The starting design is a helical minibinder of 79 residues that sits against a nuclear transport factor 2 family protein from Sphingomonas.

Target sequence: MIHRPWTGWVCLIAALLPLSAASAQTIPTDEPLALVTRFETARRDFDPVMLAATLSSDFVEISPRGEVDPRDKVLGFYDPAHKSPVPRMESDEPTVRLVSDIALMTRRLSIILPGAGGKRSVRVLYVAHREKAGWKLVSAQYTPIPPEPTK

Starting binder sequence: MSYDEEAEEVVERAAKRLEKKLIEELKEVEDEKERKRNLKEGRKLIKKIKQYMKIWFMGFQISVEELVALVMGLVREAL

The predicted pose of the binder on its target:
């Protein structure tokens, strides 16, 4: 009765089908990643209305130097009256991990130095919570990435 | 010196060098009214960028020389 191993193979196909269906049905990391994009864009554009829309009521930002800024302080930094030119920055090495209604997202943020000066970078951790109205950031924390030694 | 004091010192040194460099570059502007206007606007930009740098970039480990070059590029583009 060789068909019993085939019954096991059909079960493996069925397991693969749920994995494929789970992949197609997996709530997307697109929504919390799009939230981060809106957050970063609002800061670059000094748009505090858009910025506020990305933040939970208890949002906290921890600077690369360990300063803790509550929500209203962060919003105040981006008052349009304070708008300035901003350095060119790049973002790469994205990660995302969902734990229940929490999204943990990291990326490398780099300031591009002029000429052949290269980059200076931090690693950011964004934490988002899925609320009924949509995803909101609850924290952002930045860790400096040491530049490579020159010798 | 504390970590915060070192970073504040870097930003202050960069701001002084930026103003000096702005004045030097504007010497090439022959029209005195245009030179004065650009100097006033450049100083305002440096002050705004300095405040932003204190909030954002103190942990990026940027030297005074690198910071001056970066910010001077932003000021030139905005003027």

From the binder's first helix, Tyr3 and Asp4 meet target Arg65. The second helix lays Phe60 against target Met89, Ile111 and the strand from Arg120 to Val122. The third rests Leu70 and Leu74 on the target loop around Pro87 and pairs Glu66 with target Arg120.

All structures and binding effects described here are predicted by computation, not measured. Each mutant is built on the best design so far, called the template.

What happens when Asp4 is changed to Glu in the binder's first helix?

Result: Computed binding goes up, and this mutant becomes the template. The local contacts do not explain it: Glu4 loses the salt bridge to target Arg65 and stays near the negative target Glu67. The gain may come from binder Lys48 and Tyr52, which form new hydrogen bonds to the target backbone at Lys83 and His82.

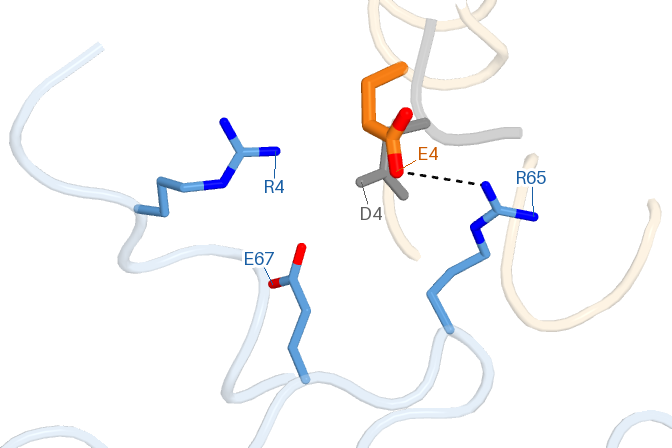
Asp4 to Glu, with the old side chain in gray, the new one in orange, and target Arg4, Arg65 and Glu67 in blue. In every panel, a dashed line is a polar contact in that particular model; the text counts only contacts that most of the models share.

How does the binder respond to Tyr3 to Asp in the first helix, with Gln51 to Ser in the second?

Result: Predicted binding is about the same, so the template stays. Asp3 replaces packing against target Arg65 with a salt bridge, perhaps an even trade. Gln51 has only glancing contacts to lose.

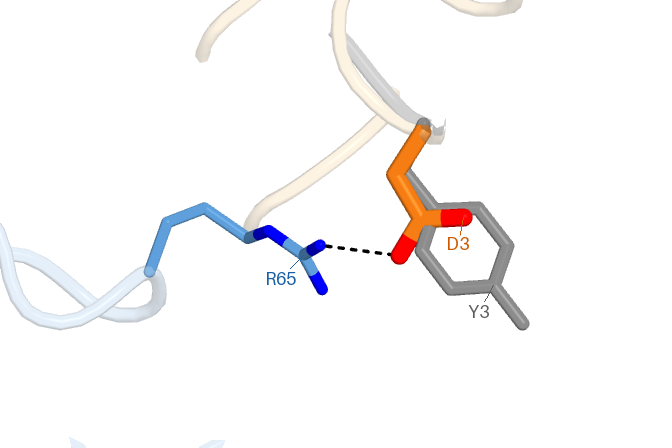
Tyr3 to Asp beside target Arg65.

What does Gly59 to Ile do in the second helix?

Result: The modelled interaction gets much stronger, and the mutation is carried forward. Glycine only grazes the target, whereas isoleucine packs against target Tyr142, probably filling space with nonpolar surface. The binder also shifts, bringing its Tyr3 against target Ser63 and Glu67, so the benefit may extend beyond one site.

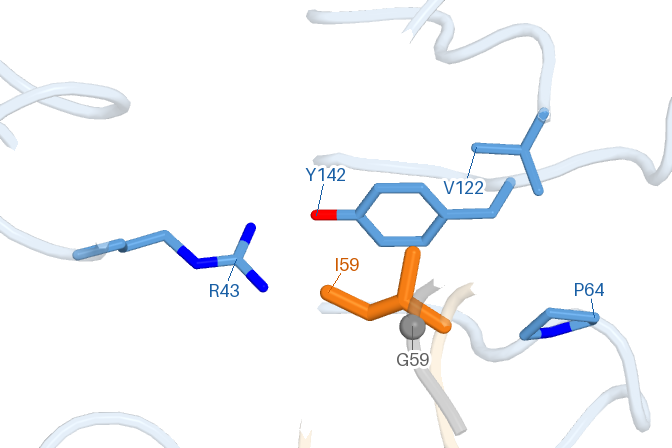
Gly59 to Ile near target Arg43, Pro64, Val122 and Tyr142, with the old binder laid onto the new pose.

What about Ile59 to Leu at the same position?

Result: Computed binding holds level, and Ile59 remains. Leucine keeps target Tyr142 and adds Val122, while binder Ile55 leaves target Phe77. Either branched hydrophobic side chain appears to fit.

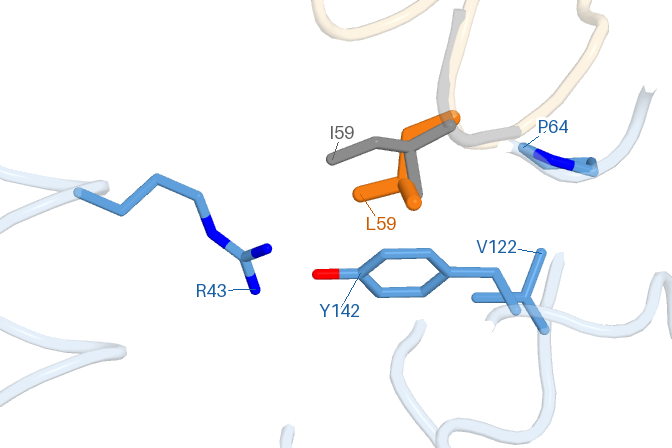
Ile59 to Leu among target Arg43, Pro64, Val122 and Tyr142.

What follows from Glu4 to Gln in the first helix?

Result: Little changes in predicted binding, and the template stands. By now Glu4 forms a salt bridge with target Lys73, which neutral glutamine gives up. That charge pair seems to contribute little.

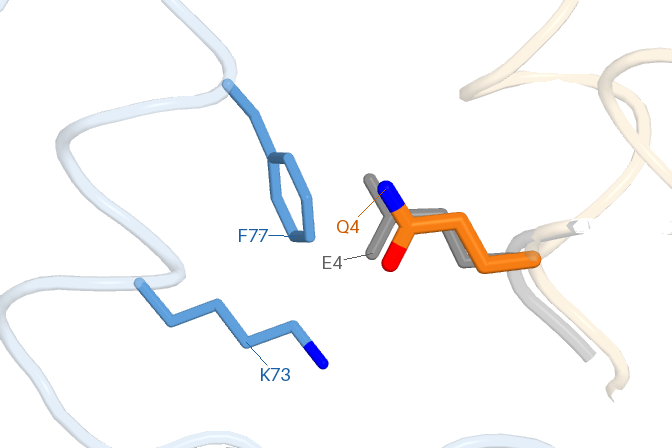
Glu4 to Gln near target Lys73 and Phe77.

How does Ala69 to Gln fare in the third helix?

Result: The modelled interaction is about as strong as before, so alanine stays. Both residues lean on target Pro114, and the longer side chain finds no new partner.

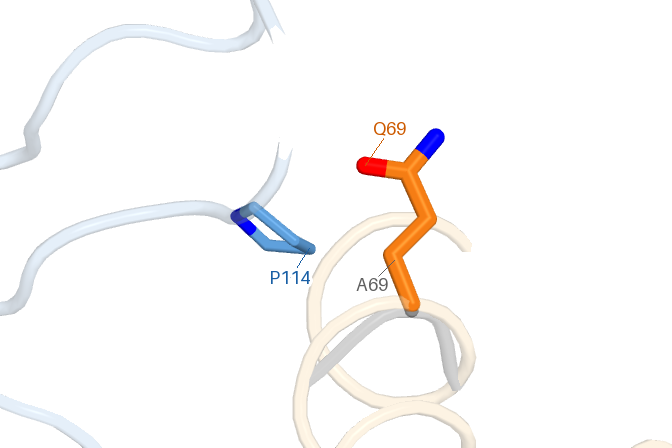
Ala69 to Gln beside target Pro114.

What comes of Gln61 to Phe, in the loop after the second helix, together with Glu66 to Lys in the third helix?

Result: Computed binding goes down sharply, and the mutant is set aside. Position 61 makes only light contact either way. Lys66 still touches target Leu113 but cannot keep the salt bridge to target Arg120. The charge reversal is the likelier cause, though neither mutation is tested alone.

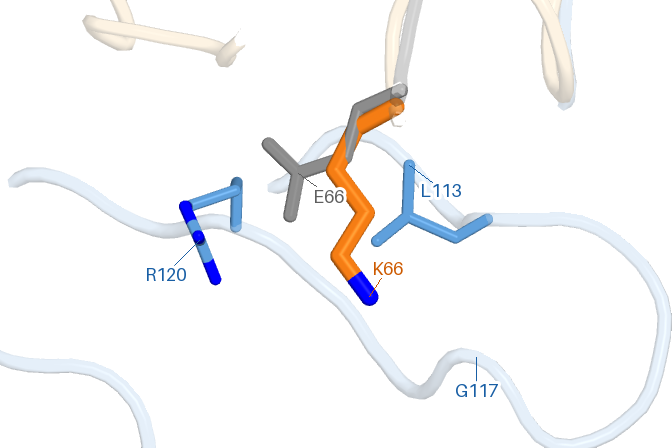
Glu66 to Lys near target Leu113, Gly117 and Arg120.

What is the effect of Tyr52 to Gly in the second helix, with Ile62 to Leu in the following loop?

Result: Predicted binding is stronger, and both mutations join the template. Removing the tyrosine sacrifices a hydrogen bond to the backbone of target Arg44 and packing against target Phe46, Lys83, Ser84 and Val86. However, Leu62 reaches target Ile111 as well as Arg120, binder Trp56 gains target Val86 and Met89, and binder Met58 gains target Phe77. Losing a bulky ring may let its neighbours settle closer, but the two mutations' contributions cannot be separated.

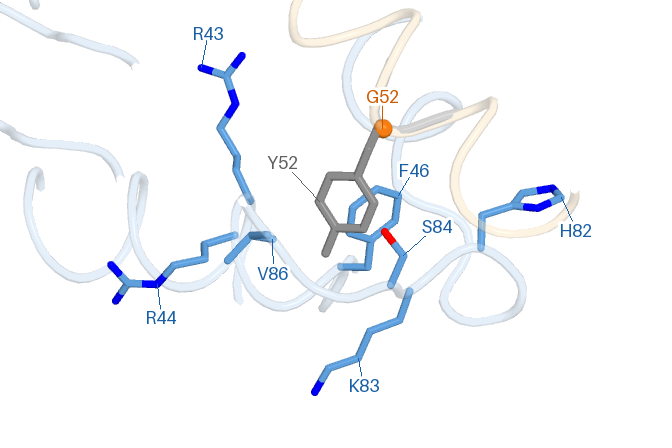
Tyr52 to Gly among target Arg44, Phe46, Lys83, Ser84 and Val86.

What happens with Phe60 to Lys in the second helix?

Result: The modelled interaction gets weaker, so Phe60 is retained. Lysine still lies against target Leu109, Ser110, Ile111 and Val122 but loses Arg120 and Ser121. Placing a charge on this largely nonpolar patch is probably costly, and new contacts near the target's N-terminus do not make up the difference.

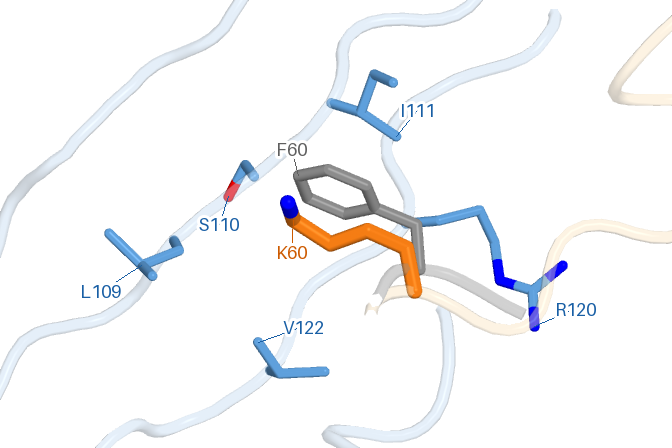
Phe60 to Lys near target Leu109, Ser110, Ile111, Arg120 and Val122, with the old binder laid onto the new pose.

How do Tyr3 to Trp and Glu66 to Arg, in the first and third helices, fare together?

Result: Computed binding goes down, and neither is kept. Trp3 holds on to target Arg65 and Glu67 but loses Ser63. Arg66 replaces the salt bridge to target Arg120 with two neighbouring positive charges. Repulsion would agree with the Lys66 mutant, although tryptophan may share responsibility.

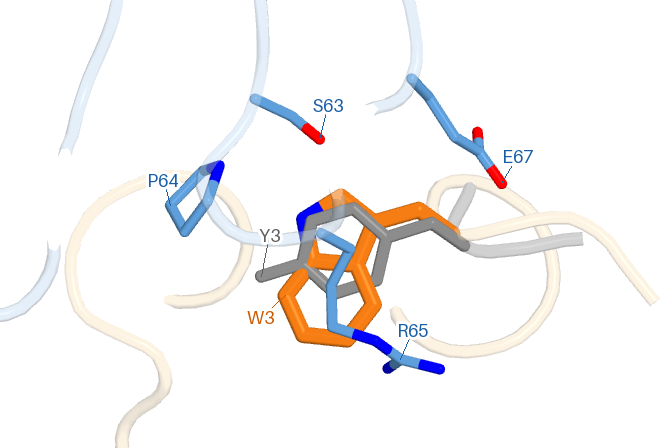
Tyr3 to Trp beside target Ser63, Pro64, Arg65 and Glu67.

What does pairing Tyr3 to Phe with the loop mutation Gln61 to Gly do?

Result: Predicted binding hardly moves, leaving the template in place. Phe3 preserves the contacts with target Ser63, Arg65 and Glu67, including a hydrogen bond that uses backbone and needs no tyrosine hydroxyl. Gly61 lets go of target Pro64 and Arg65 at little apparent cost.

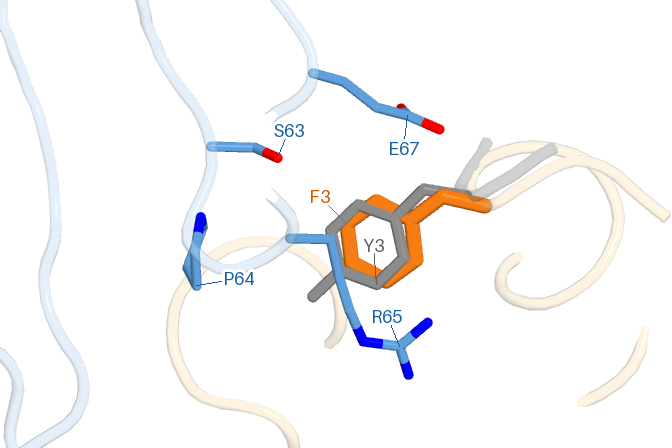
Tyr3 to Phe beside target Ser63, Pro64, Arg65 and Glu67.

What about Glu66 to Asp in the third helix?

Result: The modelled interaction is essentially unchanged, and Glu66 stays. The shorter acid still touches target Leu113 and pairs with target Arg120, suggesting that charge matters more than length here.

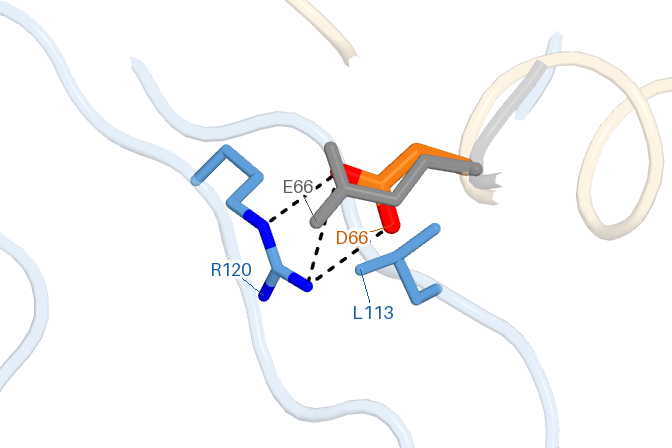
Glu66 to Asp near target Leu113 and Arg120.

How does the binder take Ala69 to Gly in the same helix?

Result: Computed binding is similar, so the template keeps alanine. Glycine only brushes target Pro114, and binder Leu70 slips off target Leu113. Neither contact seems decisive.

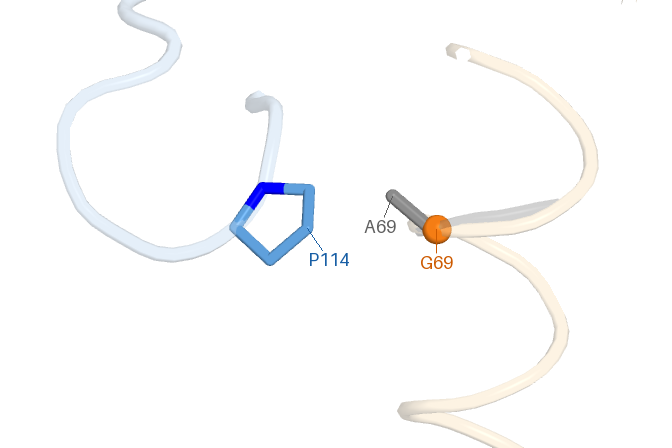
Ala69 to Gly beside target Pro114.

What follows from Gln61 to Trp in the loop?

Result: Predicted binding stays level, and the mutation is not adopted. The large ring meets target Pro64 and Arg65, the same partners as glutamine, so its extra bulk appears to buy little.

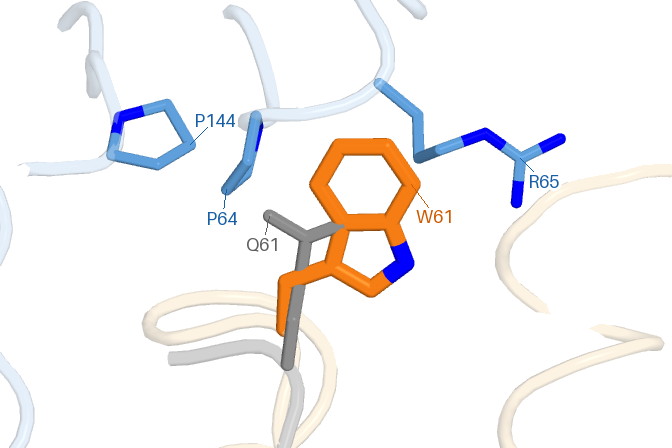
Gln61 to Trp near target Pro64, Arg65 and Pro144.

What does Lys48 to Arg do in the second helix?

Result: There is no clear change in the modelled interaction, and Lys48 remains. In this template lysine only skims the target loop from Ala81 to Ser84. Arginine adds a hydrogen bond to the backbone of target Lys83, without evident benefit.

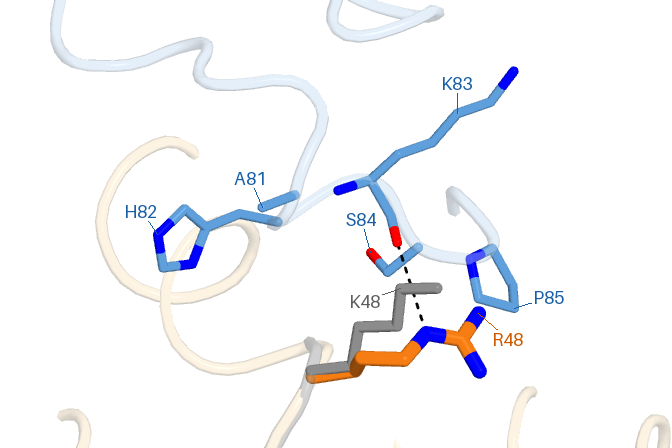
Lys48 to Arg along target Ala81 to Pro85.

What if Lys48 to Arg is combined with Leu70 to Phe in the third helix?

Result: Predicted binding is much weaker, and the template is unchanged. Arg48, which makes only faint contact here, is neutral alone, pointing to Phe70. Leucine nestles against target Pro87, Ile111 and Leu113, whereas phenylalanine keeps Pro87, gains Pro114 and loses the other two. The rigid ring probably fits this space poorly.

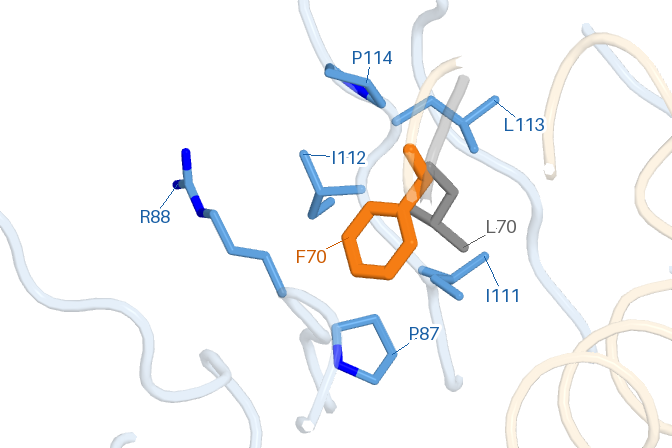
Leu70 to Phe among target Pro87, Ile111, Leu113 and Pro114.

The best design overall carries Asp4 to Glu, Tyr52 to Gly, Gly59 to Ile and Ile62 to Leu. Its predicted binding is much stronger than the starting design's, and its interface is modelled with confidence.

Final binder sequence: MSYEEEAEEVVERAAKRLEKKLIEELKEVEDEKERKRNLKEGRKLIKKIKQGMKIWFMIFQLSVEELVALVMGLVREAL

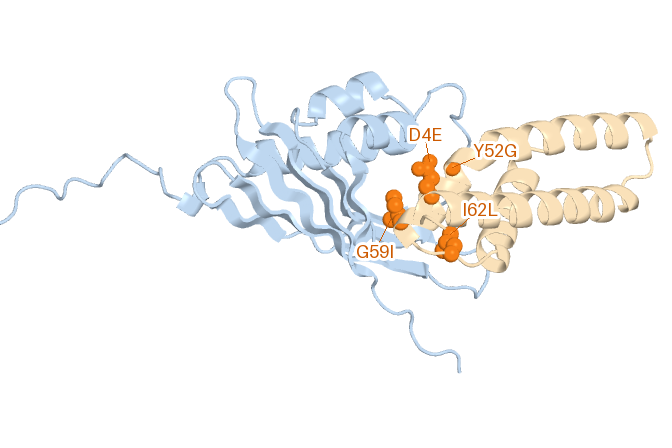
The whole final complex, with the target in pale blue, the binder in pale orange, and side chains that differ from the start as orange spheres.

Against this target, the predictions favor a closely fitted hydrophobic face. Binder position 59 does best with isoleucine or leucine against target Tyr142, position 60 with phenylalanine over target Leu109, Ile111 and Val122, and position 70 with leucine between target Pro87 and Ile111. Binder Ile55, Trp56 and Leu74 extend this face, and Gly52 with Leu62 is favored as a pair. An acid at binder position 66, either glutamate or aspartate, complements target Arg120.

Binder positions 3, 48, 61 and 69 accept some variety, while position 4 prefers glutamate to aspartate and also accepts glutamine. The predictions argue against glycine at 59, lysine at 60, phenylalanine at 70 and, on the evidence of paired mutations, a positive charge at 66.